# Side-chain swaps in a minibinder against a multi-sensor hybrid histidine kinase

The binder covered a mostly helical surface of a multi-sensor hybrid histidine kinase from Cyclobacteriaceae, where nonpolar side chains lay among polar and acidic ones beside a short loop. The target sequence may represent a single domain of that protein. All structures and binding effects were predicted from modelled interfaces, and none was measured.

Target sequence: MDQGQKKLYNLVNLEEISGGSQEFINEMIKLFISQAEITIDGFNQAINKKDFATIRDLAHQIKPSIDNIKITTLMPIIREVERLAETEGTSENLALNIDTVNSELEIVIQQLQMELN

Starting binder, 87 residues: SIDEEEFKKLAQEIMKLLYEMRIFGKDNKEIEKELKEAIEKLKKLLGLSDDEFEELEKMAENAENGDISFTEFRKYLQKLYKRAQKQ

This is the structural model for those sequences.
Amino acid sequence: MDQGQKKLYNLVNLEEISGGSQEFINEMIKLFISQAEITIDGFNQAINKKDFATIRDLAHQIKPSIDNIKITTLMPIIREVERLAETEGTSENLALNIDTVNSELEIVIQQLQMELN
Amino acid sequence: SIDEEEFKKLAQEIMKLLYEMRIFGKDNKEIEKELKEAIEKLKKLLGLSDDEFEELEKMAENAENGDISFTEFRKYLQKLYKRAQKQ
Repeated sequence: MDQGQKKLYNLVNLEEISGGSQEFINEMIKLFISQAEITIDGFNQAINKKDFATIRDLAHQIKPSIDNIKITTLMPIIREVERLAETEGTSENLALNIDTVNSELEIVIQQLQMELN
Repeated sequence: SIDEEEFKKLAQEIMKLLYEMRIFGKDNKEIEKELKEAIEKLKKLLGLSDDEFEELEKMAENAENGDISFTEFRKYLQKLYKRAQKQ
């Protein structure tokens, strides 16, 4: 039934600001992909080093971007990552939530790359 | 009257620069300079008072650090544009 996974995002906000510019939409998509890749790599490095401040900062910084393209399933998980990194960084739940965020971001990256074609 | 196309292009440039500031951090002086220049161009385009310009700078900072969404910031810019059109 699916021609792939259903899209985890929508681009309505980008389309509204684009003024009809597909080039602007594509540039913003590329910037999100870059941020998501930096965030995945940053989470993996920081969790190994127990650098919870970096985890908190990365989660905080990507939240507005997740909202802008409406990745609604990810928002509660990224908020929990931020909260756990701030207060319960040694919890196994932090690492589990990071794995979930990274997995979902990888799917979003793949889907967004298909928009760029 | 205020050129709507010029406003839209400038708003898009500001949004892109805020995104780049978020990704590359505040220590990138080239992006910071371009953002300041774009915001000052918007002040001139819209004829903002000093108080309105100070508010714009604060809203841009809030969008950069994630305290408001890009959707909220875009709506704020549109509000400034509509206000300036009536003057």

Binder helix 1 ran across target Ile17, Phe24, Met28, Leu31 and Phe32 and reached Pro64 and Ser65. Binder helix 4 met target Asn13, Glu16, Ile17 and Asn68. Each mutant was built on and compared with the parent, meaning the best design up to that point.

## Lys16 to Met and Tyr19 to Trp

The mutant carrying Lys16 to Met and Tyr19 to Trp was predicted to bind about as strongly as the parent. In helix 1, Met16 gave up the lysine's salt bridge to target Glu27 and lay against target Phe24, Glu27, Met28 and Leu31. Trp19 kept the tyrosine's nonpolar partners and hydrogen bond to target Ser65, and also reached target Leu14. The extra packing may have offset the lost salt bridge, but the swaps could not be judged separately. Neither was kept.

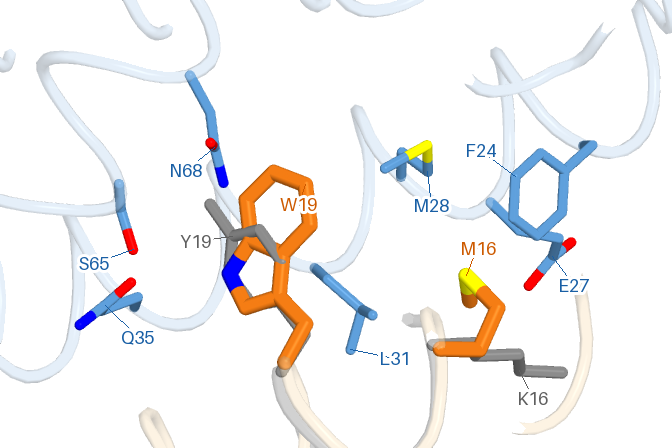
Lys16 to Met and Tyr19 to Trp near target Phe24, Glu27, Met28, Leu31 and Ser65, with old side chains in gray, new ones in orange and target residues in blue. These views use one predicted model apiece and draw its polar contacts as dashes; the text goes by what most predictions agree on, which may be fewer bonds.

## Arg22 to Gly

Arg22 to Gly was predicted to preserve the parent's affinity. The helix 1 arginine had rested on target Gln61 and Pro64 and hydrogen-bonded to Ser65, whereas glycine only grazed target Gln35 and Gln61. Losing the whole side chain made little difference, suggesting that its contacts contributed little overall. The parent stayed.

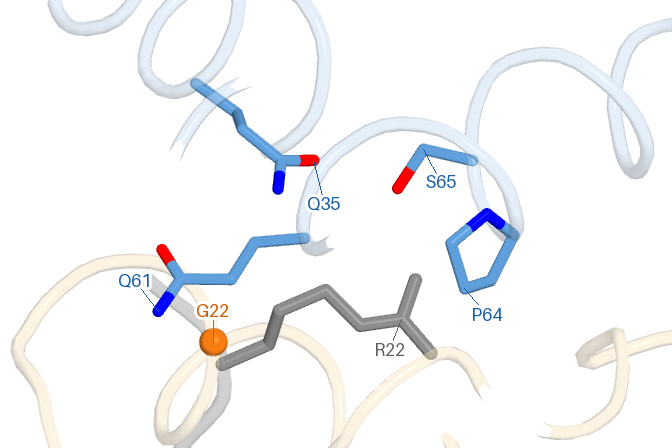
Arg22 to Gly beside target Gln35, Gln61, Pro64 and Ser65.

## Arg22 to Tyr

For predicted binding, Arg22 to Tyr was neutral. The ring retained contact with target Pro64 but lost Gln61 and the Ser65 hydrogen bond. Like the glycine result, this pointed to a tolerant position, and arginine was retained.

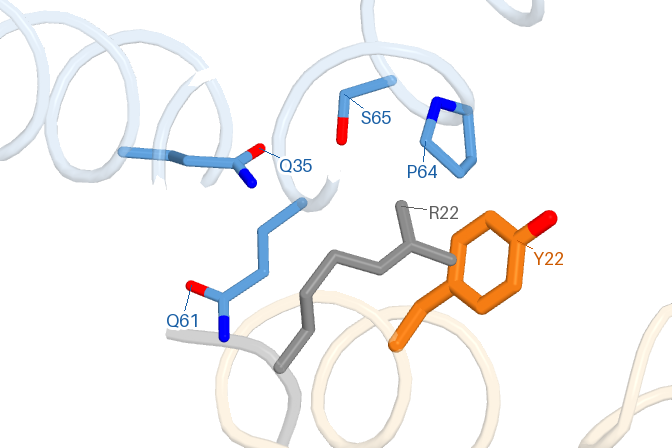
Arg22 to Tyr beside target Gln61, Pro64 and Ser65.

## Glu20 to Tyr

Here Glu20 to Tyr lowered predicted binding. The helix 1 glutamate had leaned on target Leu31, while the mutant could not be placed reliably against the target. A rigid, bulky ring may have fitted poorly, but no dependable contacts were available to show this. The swap was dropped.

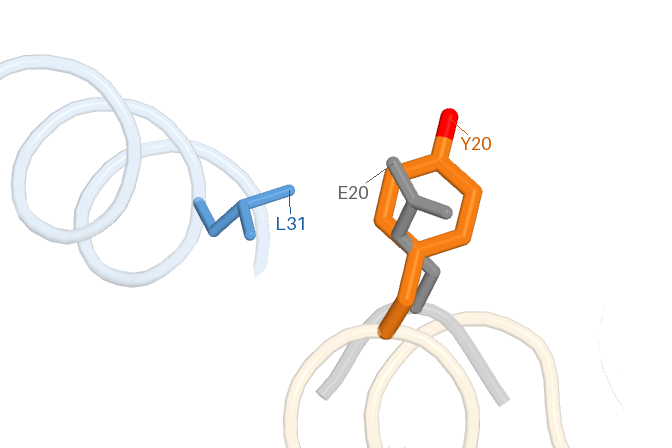
Glu20 to Tyr next to target Leu31.

## Thr71 to Phe

When Thr71 to Phe was introduced, the modelled complex was much tighter. In helix 4, the threonine's hydrogen bond to target Asn13 gave way to a ring lying on target Glu16 and Ile17. Neighbouring binder Phe70 also gained contact with target Met28. Covering Ile17 and the carbon stretch of Glu16 with a hydrophobic group was probably worth more than a hydrogen bond that water could replace. This mutant became the parent.

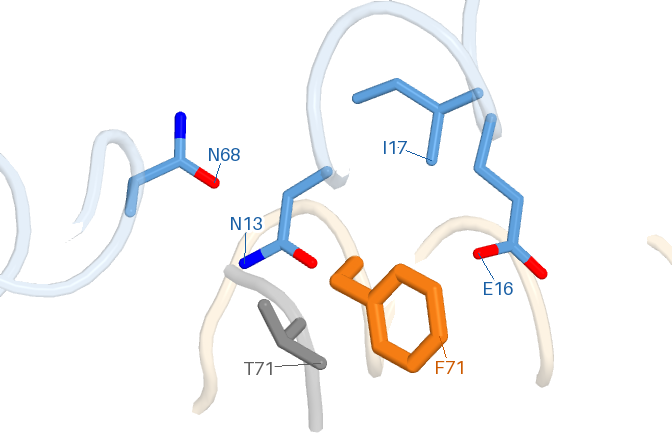
Thr71 to Phe among target Asn13, Glu16 and Ile17.

## Lys8 to Tyr

The Lys8 to Tyr mutant was predicted to bind more strongly than the parent. Neither side chain at this helix 1 position touched the target consistently, so the contacts did not explain the gain. Tyr8 was carried forward.

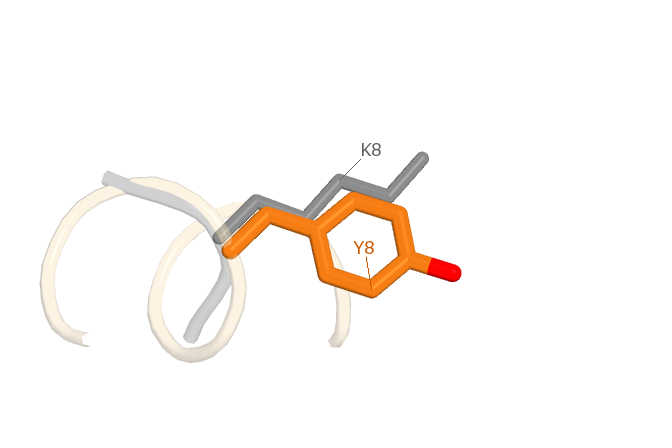
Lys8 to Tyr, with no target residue close enough to be drawn.

## Glu20 to Lys

Compared with the parent, Glu20 to Lys was predicted to leave affinity unchanged. Lysine lay against target Leu31 just as glutamate had. The sign of the charge apparently mattered little, and both residues offered a flexible carbon chain that the earlier tyrosine lacked. Glu20 stayed.

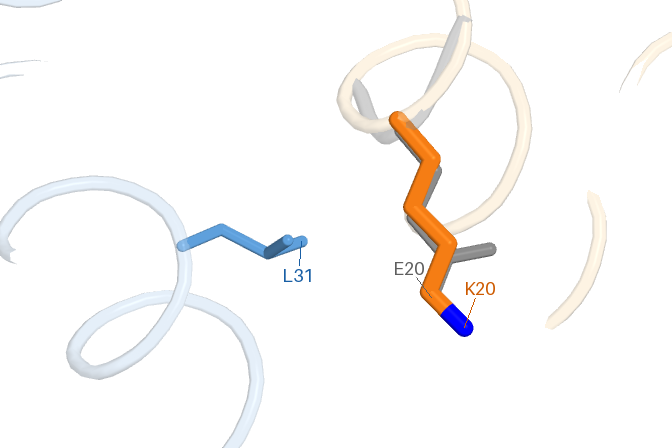
Glu20 to Lys next to target Leu31.

## Phe71 to Leu and Arg74 to Phe

As far as predicted binding went, combining Phe71 to Leu with Arg74 to Phe was beneficial. In helix 4, Leu71 touched target Asn13 and Glu16, where the ring had touched Glu16 and Ile17. Phe74 took over the arginine's contact with target Ile17, plausibly giving that aliphatic side chain a better nonpolar cover.

In helix 1, binder Tyr8 now reached target Gly19, and binder Gln12 regained a hydrogen bond to the target Ile17 backbone and contact with Ser18. Binder Met15 lost contact with target Phe24. Neither swap could be credited alone, and both entered the parent.

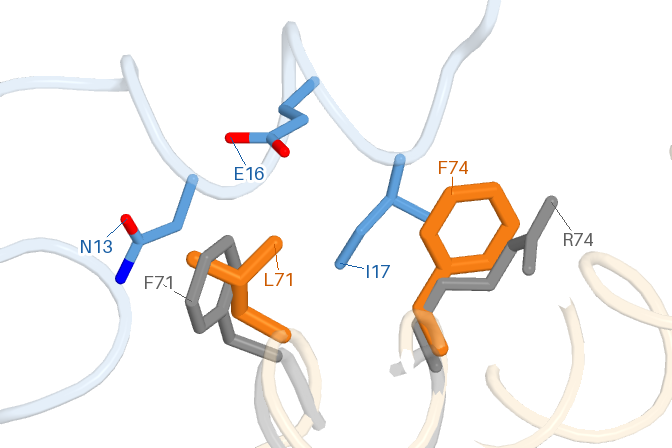
Phe71 to Leu and Arg74 to Phe beside target Asn13, Glu16 and Ile17.

## Phe74 to Tyr

Phe74 to Tyr kept predicted binding steady. Either ring sat on target Ile17, and the added hydroxyl found no hydrogen-bond partner on the target. Binder Leu71 picked up target Ile17, while binder Tyr8 left target Gly19. The shared ring seemed sufficient, and Phe74 remained.

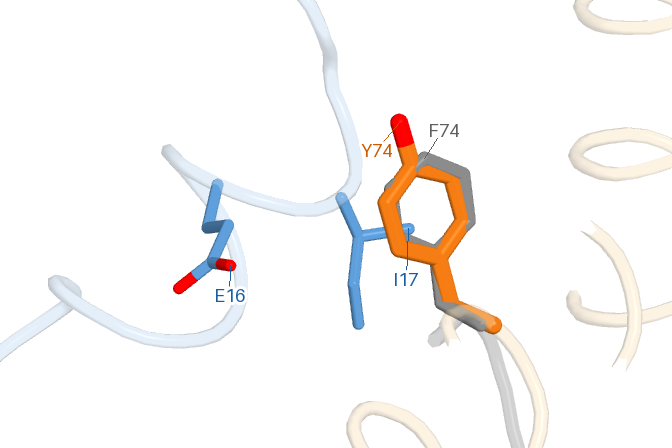
Phe74 to Tyr near target Glu16 and Ile17.

## Phe24 to Tyr

With Phe24 to Tyr in binder helix 1, the modelled complex was about as tight as before. The phenylalanine had only brushed target Leu31, Ser34 and Ile38, whereas tyrosine settled on Ile38. This apparently peripheral contact added little, and the swap was not kept.

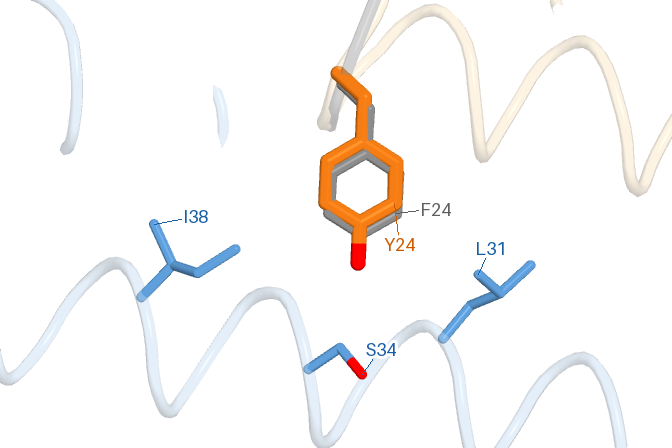
Binder Phe24 to Tyr near target Leu31, Ser34 and Ile38.

## Gln12 to Asn and Tyr19 to Phe

The mutant with Gln12 to Asn and Tyr19 to Phe was expected to bind about as strongly as the parent. In helix 1, the shorter Asn12 kept the hydrogen bond to the target Ser18 backbone but lost the one to Ile17. Phe19 gave up hydrogen bonds to target Gln35 and Ser65 yet still nestled against Met28, Leu31, Phe32 and Ser65. Binder Met15 regained target Phe24. The result suggested that the ring at position 19 mattered more than its hydroxyl, though the paired swaps left this uncertain. The parent stayed.

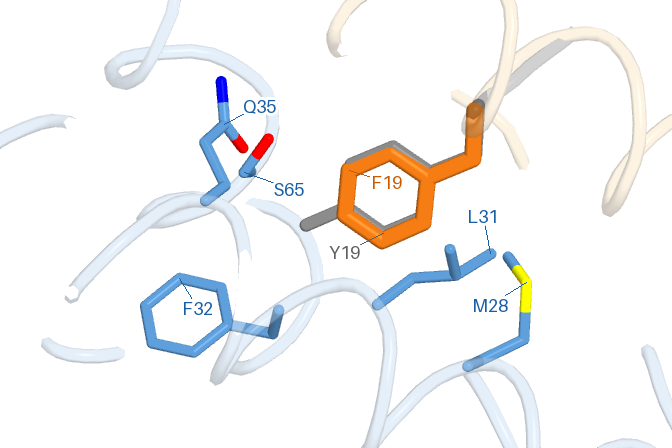
Tyr19 to Phe among target Met28, Leu31, Phe32, Gln35 and Ser65.

## Phe70 to Tyr

Phe70 to Tyr was predicted to reduce affinity relative to the parent. The helix 4 phenylalanine had contacted target Met28 and Asn68. Tyrosine kept Asn68 but traded Met28 for Pro64, and binder Arg22 moved its hydrogen bond from target Ser65 to the Gln61 backbone. The hydroxyl may have steered the ring away from the nonpolar methionine. The swap was discarded.

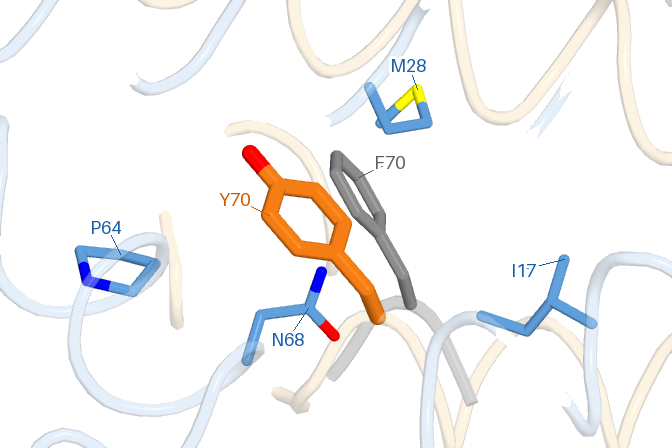
Phe70 to Tyr near target Met28, Pro64 and Asn68.

## Phe70 to His

For predicted binding, Phe70 to His was strongly detrimental. Histidine touched and hydrogen-bonded to target Asn68 but lost Met28. A new salt bridge between binder Lys75 and target Glu16 did not make up the difference. The smaller, more polar ring seemed a poor substitute for hydrophobic packing, so Phe70 stayed.

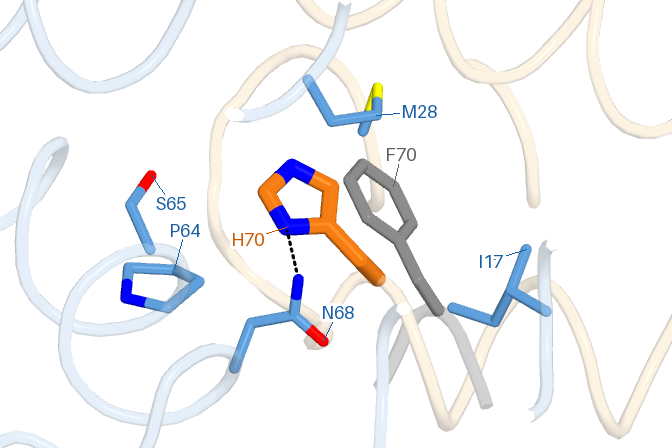
Phe70 to His near target Ile17, Met28 and Asn68.

## Lys16 to Ile

Here Lys16 to Ile held predicted binding level. Isoleucine could not form the salt bridge to target Glu27, but it still touched that residue and added target Phe24. Nonpolar contact apparently stood in for the charge pair. The parent was unchanged.

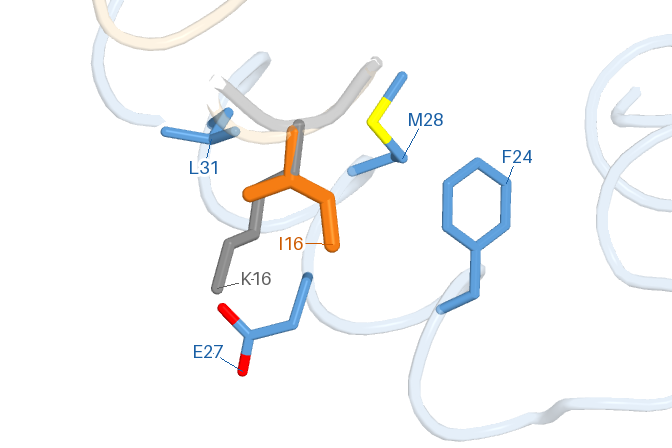
Lys16 to Ile beside target Phe24 and Glu27.

## Phe70 to Leu

When Phe70 to Leu was introduced, the modelled complex was much weaker. Leucine only skimmed target Ile17 and Met28 and no longer reached Asn68. Nearby contacts shifted too, with binder Arg22 leaving target Pro64 and binder Leu71 moving from target Glu16 to Ile17. Hydrophobicity alone seemed insufficient without the reach and flat face of a phenyl ring. The swap was dropped.

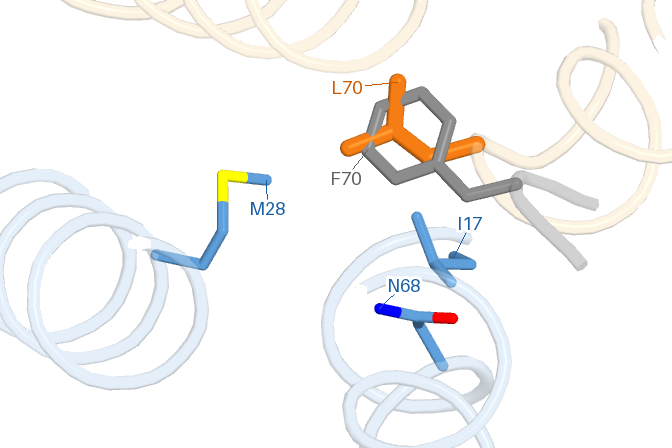
Phe70 to Leu near target Ile17, Met28 and Asn68.

## Lys16 to Tyr

The Lys16 to Tyr mutant was predicted to bind about as strongly as the parent. Tyrosine replaced the salt bridge with packing against target Glu27, Met28 and Leu31, apparently another even trade. Lys16 was retained.

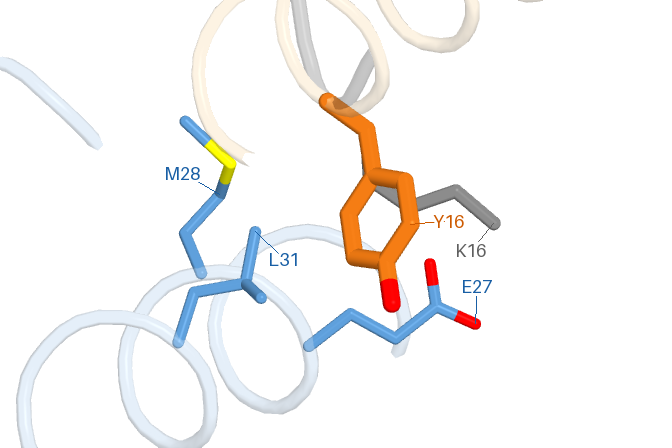
Lys16 to Tyr beside target Glu27, Met28 and Leu31.

## The resulting design

The best design differed from the start by Lys8 to Tyr, Thr71 to Leu and Arg74 to Phe. It was predicted to bind far more strongly, and its interface was modelled with confidence.

Final binder: SIDEEEFYKLAQEIMKLLYEMRIFGKDNKEIEKELKEAIEKLKKLLGLSDDEFEELEKMAENAENGDISFLEFFKYLQKLYKRAQKQ

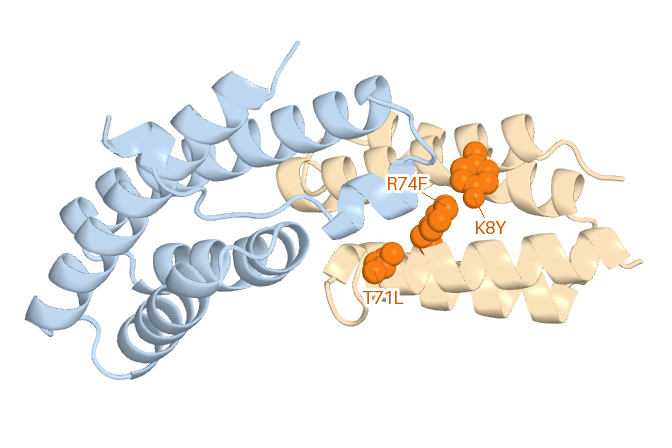
The whole final complex, with the target in pale blue, the binder in pale orange and side chains that differ from the start as orange spheres.

## What this target wants from a binder

The predictions favored a hydrophobic face on binder helix 4. Position 70 did best with phenylalanine spanning target Met28 and Asn68. Position 71 suited a nonpolar side chain against target Glu16, either phenylalanine or, alongside Phe74, leucine. At position 74, phenylalanine and tyrosine covered target Ile17 about equally well.

On helix 1, the models consistently placed an aromatic ring at position 19 against target Met28, Leu31 and Phe32, and an amide at position 12 against the target backbone at Ser18. Binder Met15 and Ile23 added nonpolar contacts but were never varied. Tyrosine was favored over lysine at position 8 for unclear reasons. Binder positions 16, 22 and 24 tolerated the swaps tried without a predicted gain, and position 20 accepted a flexible side chain of either charge.

The predictions argued against tyrosine at position 20 and against tyrosine, histidine or leucine at position 70, each of which loosened or lost the packing on target Met28.